User: The target is a bacterial DUF1330 domain-containing protein.

Target sequence: MSSAYIIASVTVTNPEQYEDYRRLSTQAMQVHGAEVCVRGGRVEVLEGDWNPGRTVVLKFPTMEAARAFYESAEYQQAKAARLGAAVMRMVCVEGV

Starting nanobody, numbered sequentially along the chain: QVQLVESGGGLVQPGGSLRLSCVDSRSLVSTSLANWYRQAPGKERELVAALLVSGKAAYADSVKGRFTISRDNAKNTVYLQMRDLKPEDTAVYYCNLRSFPLRGNSPWGQGTQVTVSS

This is the structural model for those sequences.
Amino acid sequence: MSSAYIIASVTVTNPEQYEDYRRLSTQAMQVHGAEVCVRGGRVEVLEGDWNPGRTVVLKFPTMEAARAFYESAEYQQAKAARLGAAVMRMVCVEGV
Amino acid sequence: QVQLVESGGGLVQPGGSLRLSCVDSRSLVSTSLANWYRQAPGKERELVAALLVSGKAAYADSVKGRFTISRDNAKNTVYLQMRDLKPEDTAVYYCNLRSFPLRGNSPWGQGTQVTVSS
């Protein structure tokens, strides 16, 4: 059974407001069983002209669990909290 | 059944004001995340304002300082007060309520048209 990953690249434009998102998204991660693999760790570009900036990687037991987390009431409140405070690029990727 | 109704749109001149209203018979606004989206012709639906269950509001940069989201628990109604309207605010405006803990889906209403033109 394949795990799944939510991978996000974040540009924070209002750090004070973004802290509300961090608090709320942490609560959503706990409720929905997300494993935090990366959350704003140091990024080193090894090749290419792509720098994702602040990077978050969450692991879930399945693609369905990852989608349920994203669509949950808890995460949707977090998403609303970051409106106007960050630019987010986010994908859900099936693991091995 | 599900009955989310937006109202209060209309035709206004640049610089004018409108107040949009949102009622959903399934949802109690005091315990809901309330969102206002808009969709201009040929564009994707975009979130412009949100009111968290805590009462804290957030706004897209394009409307910050001009739009105010609020709710009236006694009337079970969510509002979007729009001031200093500009032609680029022309769109169909949609409300979305997401209640805790029982509802997963956020069905769309018909929306309310806002047209800003000279």
């Amino acid at each position: 059974m394949s795990s799944a990953y939510i991978i996000a690249s974040v540009t924070v434009t209002n750090p004070e407001q973004y802290e509300d998102y961090r608090r709320l998204s942490t609560q959503a991660m706990q409720v929905h069983g997300a494993e935090v693999c990366v959350r704003g760790g140091r990024v080193e570009v090894l090749e290419g002209d792509w720098n994702p900036g602040r990077t978050v990687v969450l692991k879930f037991p399945t693609m369905e669990a990852a989608r349920a987390f994203y669509e949950s009431a808890e995460y949707q409140q977090a998403k609303a909290a970051r409106l106007g405070a960050a630019v987010m690029r986010m994908v859900c990727v099936e693991g091995v | 059944q599900v009955q989310l109704v937006e109202s209060g749109g209309g035709l206004v001149q640049p610089g004018g004001s409108l107040r949009l209203s949102c009622v959903d018979s399934r949802s109690l606004v005091s315990t809901s995340l309330a969102n206002w989206y808009r969709q201009a012709p040929g564009k994707e639906r975009e979130l412009v304002a949100a009111l968290l269950v805590s009462g804290k509001a957030a706004y897209a940069d394009s409307v910050k300082g001009r739009f105010t989201i609020s709710r009236d628990n006694a009337k079970n109604t969510v509002y979007l007060q729009m001031r200093d309207l500009k032609p680029e605010d022309t769109a169909v405006y949609y409300c979305n309520l997401r209640s805790f803990p029982l509802r997963g889906n956020s069905p769309w209403g018909q929306g309310t048209q806002v047209t800003v033109s000279s």

Expert: Every structure and effect described here comes from prediction, with no binding measurements behind it.

User: The first candidate makes the binder substitutions L52W and Y59W, both in CDR2. What happens?

Expert: The pair is predicted to diminish binding sharply. L52 rests against target Q77, A80 and A81, while Y59 only grazes target L83 and G84. With the tryptophans, the binder cannot be placed reliably. Excess bulk is a plausible cause, though either substitution could be responsible. The starting design remains the parent.

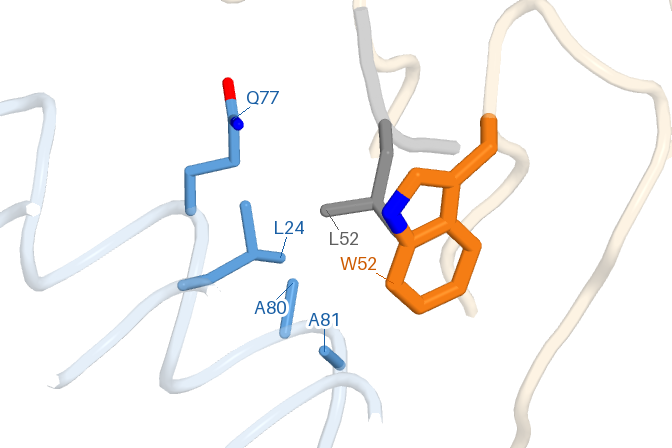
L52W near target Q77, A80 and A81, with the old side chain gray, the new one orange and target residues blue. Only one of the repeated predictions is pictured each time, with dashes for its possible hydrogen bonds; only those that persist from model to model count as bonds in the text.

User: What about A58N in CDR2 with R98H in CDR3?

Expert: Computed binding goes up, and this becomes the parent. Where A58 only skims the surface, N58 hydrogen-bonds to the backbone of target A80 and leans on target L83. H98 keeps the arginine's packing against target A73 and Q76 but gives up its bond to the target E71 backbone. Binder V53 also loses its hold on target Q77. The new amide bond may outweigh these losses, but neither substitution is tested alone.

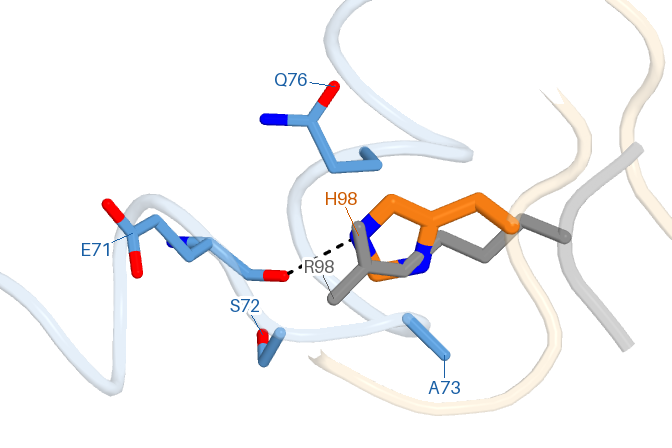
R98H beside target E71, A73 and Q76.

User: How does L52T with Y59N fare?

Expert: The predicted effect is strongly negative, so the parent stays. T52 loses the leucine's contact with target A80 and A81, probably because it is too short, and N59 remains peripheral. New hydrogen bonds from binder N58 to target Q17 and from binder K64 to the target G84 backbone do not compensate.

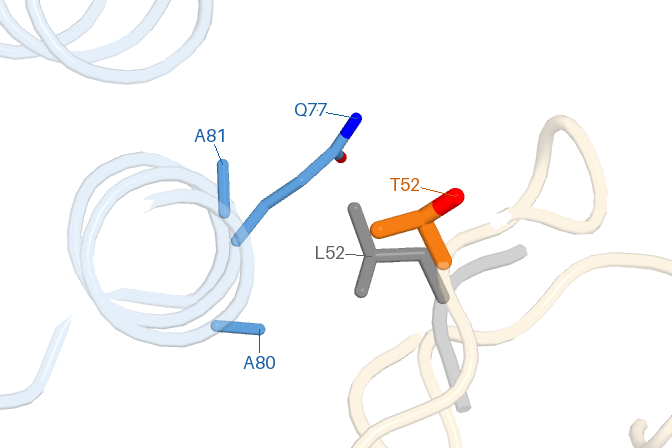
L52T with target Q77, A80 and A81.

User: And L52F with N58L?

Expert: This is expected to hurt badly, and no trustworthy binding arrangement emerges. Leucine at 58 cannot make the side-chain hydrogen bond to the target A80 backbone, and a rigid ring at 52 may fit the target's alanines poorly. Neither is kept.

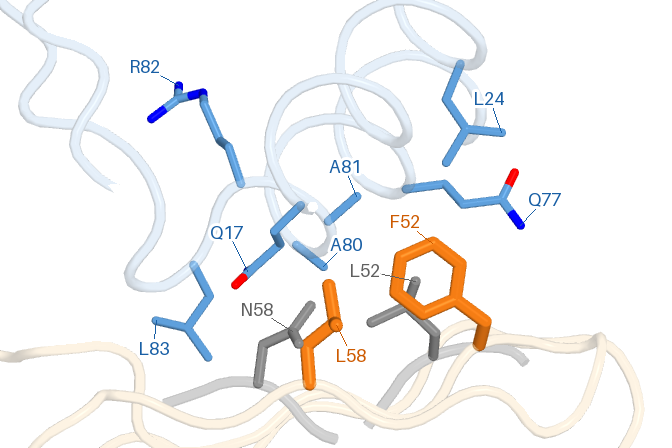
N58L and L52F around target A80, A81 and L83.

User: Next is Y59R, with P101K in CDR3.

Expert: Computed binding is essentially unchanged, and the parent stands. R59 brushes target L83 and G84 as the tyrosine does, and neither residue at 101 makes lasting contact. These positions seem to tolerate a positive charge without profiting from it.

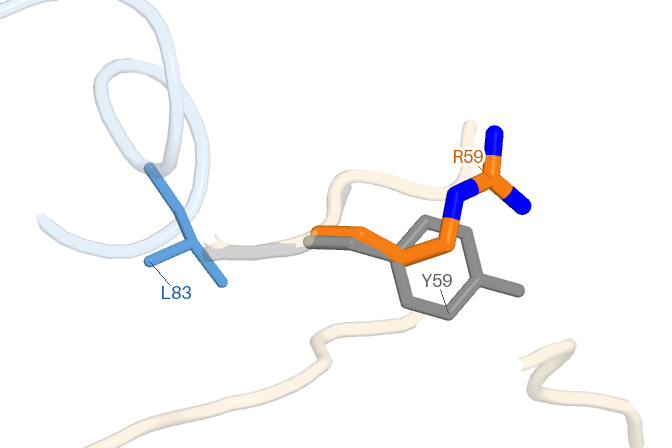
Y59R next to target L83.

User: What do N58S and H98W do?

Expert: They are predicted to diminish binding and are dropped. S58 retains the bond to the target A80 backbone and the contact with target L83. The larger W98 sits against target S72 and Q76 instead of A73 and Q76, while binder K64 gains a bond to the target G84 backbone. Losing A73 may matter, but the contacts give no clear explanation.

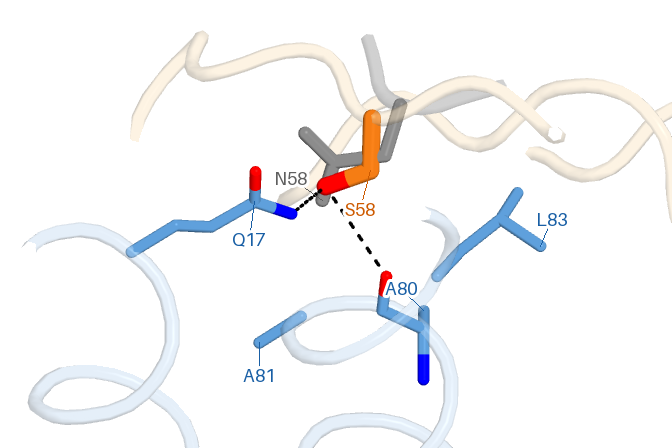
N58S with target Q17, A80, A81 and L83.

User: Suppose N58S is paired with V53I in CDR2.

Expert: Computed binding goes down, so the parent is unchanged. S58 again preserves the asparagine's contacts. I53 makes a backbone hydrogen bond to target Q77, which V53 hardly reaches, and binder L52 regains Q77 too. These contacts do not explain the decline, although its recurrence with N58S hints that asparagine suits the position better.

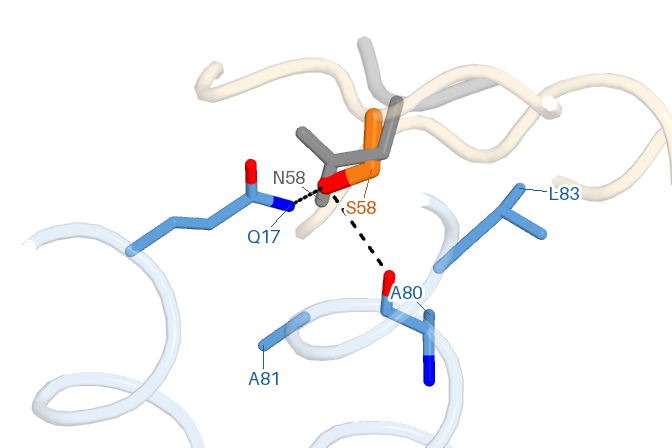
N58S near target A80, A81 and L83.

User: What about L33F in CDR1 with Y59D?

Expert: The predicted effect is negative, and both are discarded. F33 covers target Q76, Q77 and A80 just as leucine does, D59 stays at the margin, and binder A60 picks up target L83. No lost contact accounts for the result.

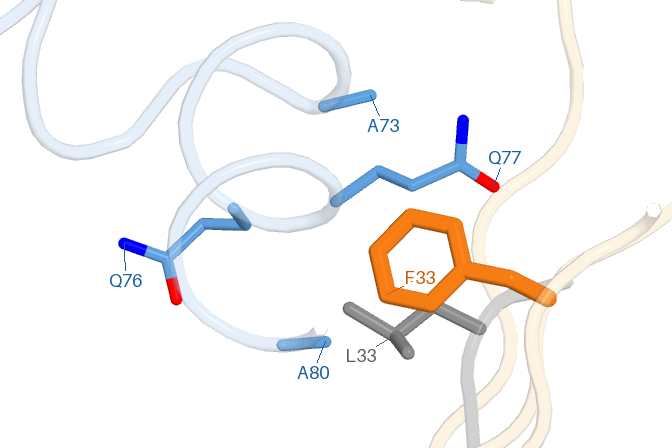
L33F against target Q76, Q77 and A80.

User: And L33I with L52S?

Expert: Computed binding goes down steeply, with no dependable placement of the binder, so the parent stays. Both of the parent's leucines touch target A80. Isoleucine branches closer to the backbone and serine is small and polar, so together they may dismantle that nonpolar cover.

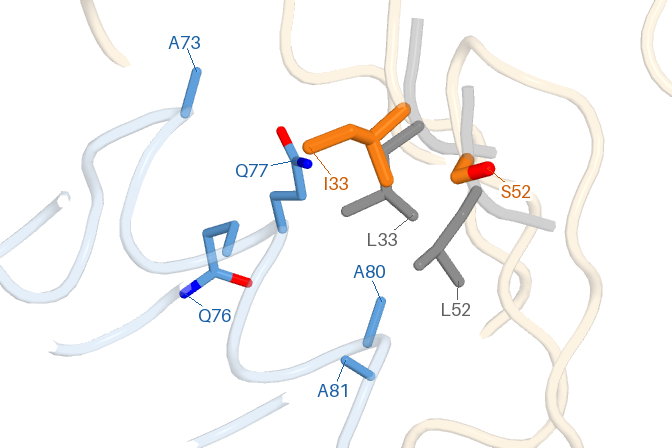
L33I and L52S around target Q76, Q77, A80 and A81.

User: How about L33N and L52G at the same positions?

Expert: These are expected to hurt severely and are not kept. The position of the complex is again uncertain. Asparagine puts a polar group where leucine meets target Q76, Q77 and A80, and glycine leaves no side chain to cover target A80 and A81.

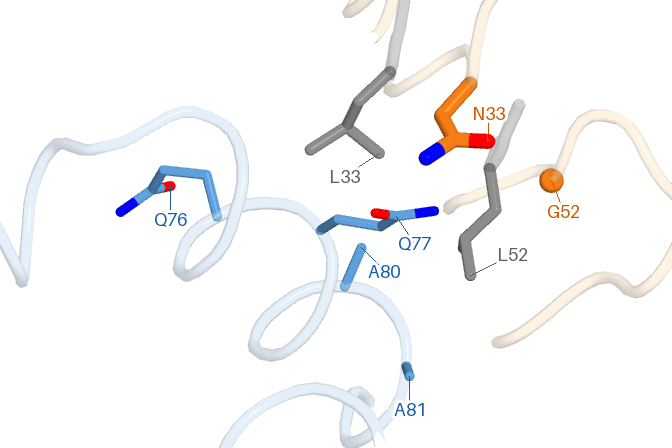
L33N and L52G with target Q76, Q77, A80 and A81.

User: What follows from V53T, with N105P in CDR3?

Expert: The pair is predicted to boost binding and becomes the parent. V53 only grazes target Q77, whereas T53 nestles against it and hydrogen-bonds through both backbone and side chain. Threonine has roughly valine's shape but adds a hydroxyl suited to a glutamine amide. Position 105 stays off the target, though the proline could contribute by stiffening the loop.

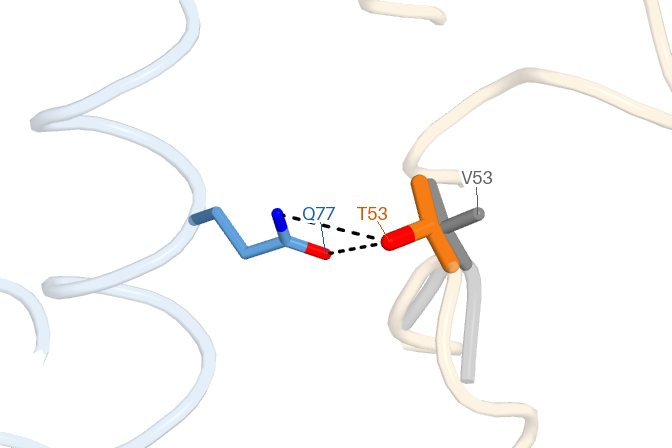
V53T beside target Q77.

User: Next come A34L in CDR1 and P101S.

Expert: The predicted effect is positive, making this the parent. Neither position holds a steady target contact before or after. Elsewhere, binder F100 gains target E74, binder L33 loses target Q77, and binder N58 loses a bond to the target A81 backbone. The benefit may come indirectly from internal packing or loop shape, but the contacts do not settle it.

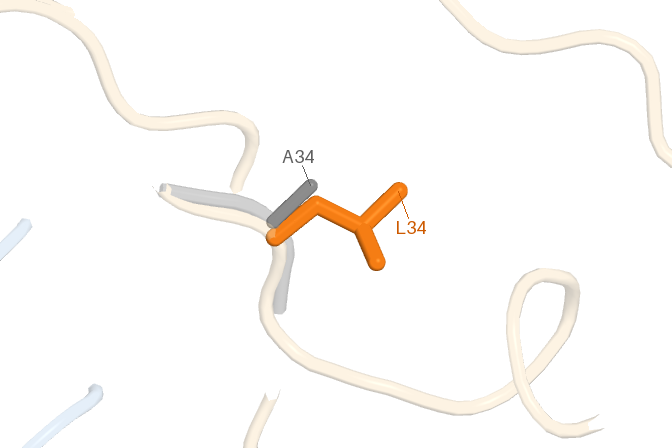
A34L, with no target residue close enough to be drawn.

User: How does L33F with Y59F do on this parent?

Expert: It is expected to hurt, so the parent stays. L33 lies on target Q76 and A80, but F33 shifts to A73, Q76 and Q77, while F59 remains marginal. Binder H98 loses target A73, and binder Y37 loses its hydrogen bond to target K79, suggesting that the ring unsettles its neighbours. New bonds to target Q17 and the G84 backbone do not make up for it.

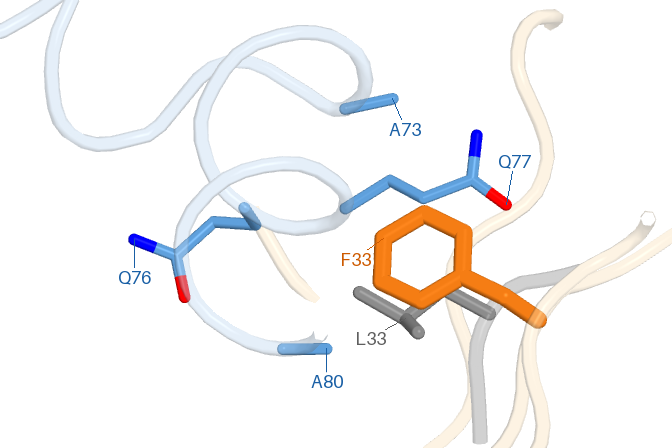
L33F among target A73, Q76, Q77 and A80.

User: And L33F with Y59D, now on this parent?

Expert: Computed binding goes down sharply, and the candidate is dropped. F33 shifts in the same way, with the same losses at binder Y37 and H98, although binder N58 and A60 gain contacts. Only position 59 differs from the previous candidate, so aspartate appears less suitable than phenylalanine there, even though both just skim target L83 and G84.

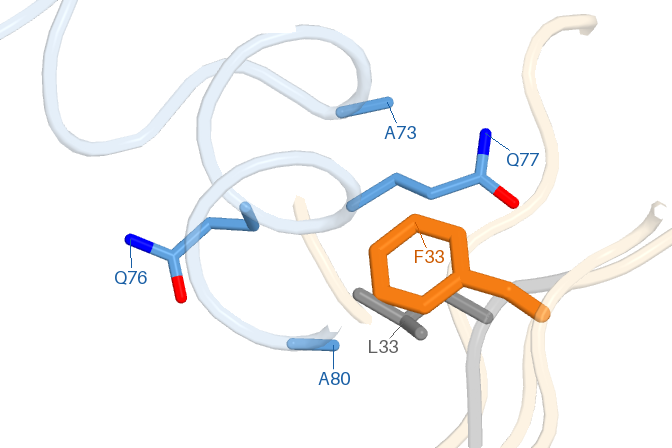
L33F near target A73, Q76, Q77 and A80.

User: What about A57P in CDR2 with H98G?

Expert: They are predicted to diminish binding and are not carried forward. Position 57 stays clear of the target, while G98 gives up the histidine's packing on target A73 and Q76. That loss is the likeliest cause, though proline could also strain CDR2. Extra hydrogen bonds from binder N58 and K64 bring no rescue.

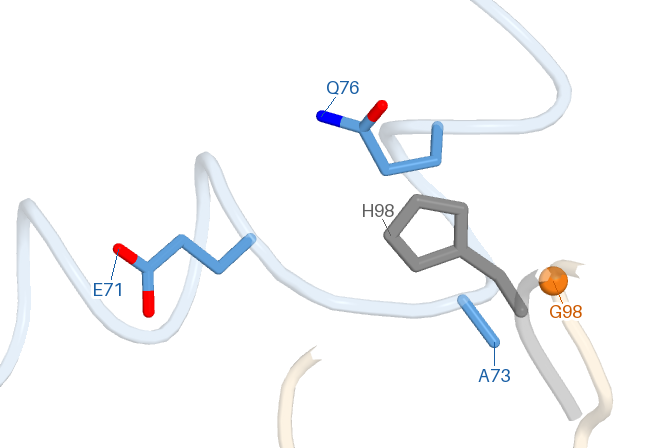
H98G with target E71, A73 and Q76.

User: What happens with L33V and H98N?

Expert: The predicted effect is negative, and the parent holds. The shorter V33 touches target Q77 instead of Q76 and A80. N98 stays on target A73 and bonds to its backbone, but also loses Q76. Binder Y37 and T53 lose their bonds to target K79 and Q77, while binder N58 gains one to the target A81 backbone. Smaller side chains seem to leave this stretch of helix poorly covered.

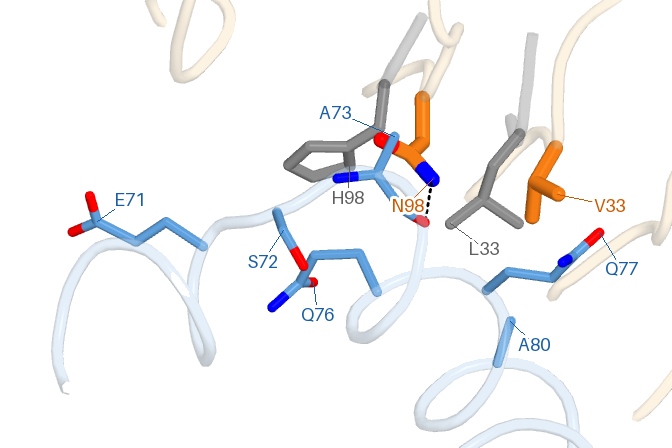
H98N and L33V along target A73, Q76, Q77 and A80.

User: And L52T with T53K?

Expert: Computed binding goes down, so neither is kept. T52 lets go of target Q77, A80 and A81, and K53 loses the threonine's hydrogen bond and packing at Q77. A long, flexible lysine is probably a poor replacement for a compact hydroxyl-bearing side chain.

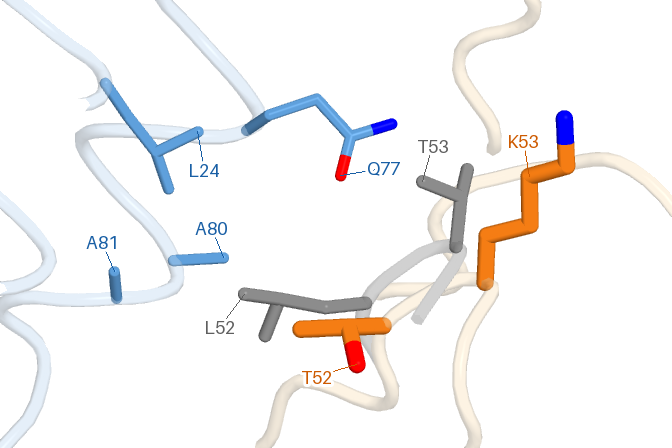
L52T and T53K near target Q77, A80 and A81.

User: What about A50F in CDR2 with S99L in CDR3?

Expert: This is expected to hurt greatly, and the parent stays. The binder adopts a different pose, with F50 on target Q77 rather than A80, and L99 lacking even the serine's light touch on target A73. Binder A50 sits directly against target A80, so there is probably no room for a ring.

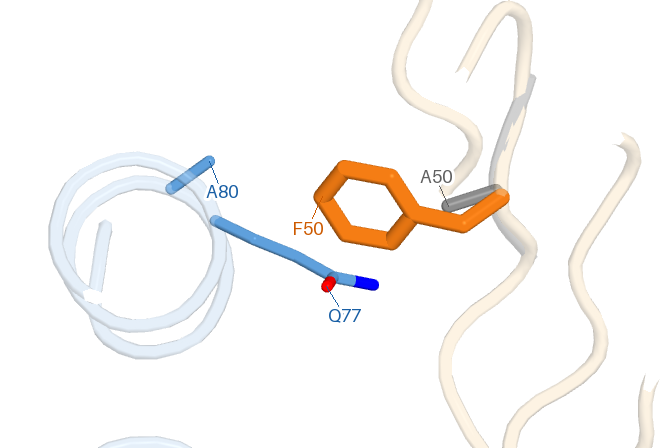
A50F with target Q77 and A80, the old binder laid onto the new pose.

User: How do L33E and A50V fare?

Expert: The pair is predicted to diminish binding heavily and is dropped, with no credible docking arrangement. Glutamate brings a charge to where leucine covers target Q76 and A80, and valine may crowd the close approach of position 50 to target A80.

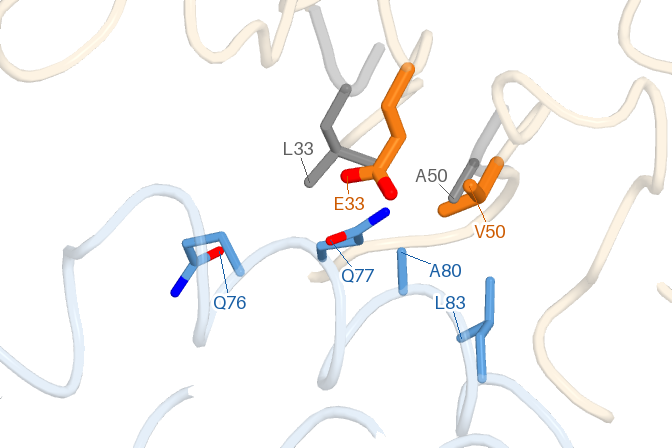
L33E and A50V around target Q76, Q77 and A80.

User: Which design comes out best overall?

Expert: The one carrying A34L, V53T, A58N, R98H, P101S and N105P. Its computed binding is far above that of the start, and its interface is predicted with confidence.

Final sequence: QVQLVESGGGLVQPGGSLRLSCVDSRSLVSTSLLNWYRQAPGKERELVAALLTSGKANYADSVKGRFTISRDNAKNTVYLQMRDLKPEDTAVYYCNLHSFSLRGPSPWGQGTQVTVSS

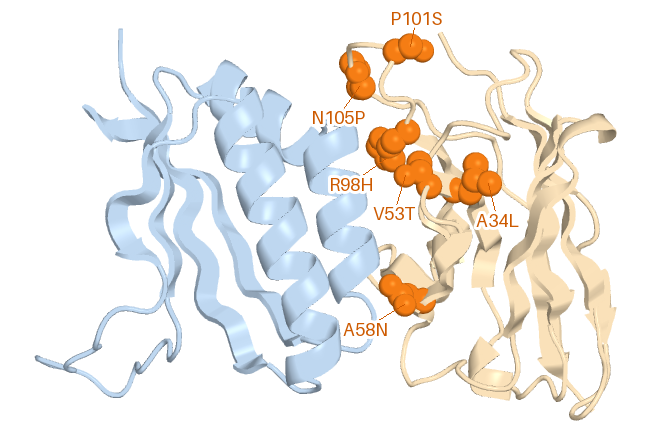
The final complex, with the target pale blue, the binder pale orange and side chains that differ from the start as orange spheres.

User: What does this target want from a binder?

Expert: The predictions favor close nonpolar cover of the helical surface around target A80, supplied by binder L33, L52 and a small A50. Framework L47 extends that cover to target K79 and L83. Toward the other end of the helix, they favor a medium-sized ring, H98, on target A73 and Q76, alongside F100 on target A73, E74 and Q77.

Around this core, the favored design has well-placed polar groups: T53 bonds to target Q77, N58 to the target A80 backbone and Y37 to target K79, while K56 forms a salt bridge with target D20. Binder Y37, L47, K56 and F100 are never varied, so their importance is inferred from contacts alone.

Because substitutions come in pairs, individual blame is uncertain. Still, the predictions argue against replacing either leucine at 33 or 52, enlarging A50, moving away from H98 or N58, or placing lysine at 53 or aspartate at 59. Extra hydrogen bonds at the rim do not appear to repay a disturbed core.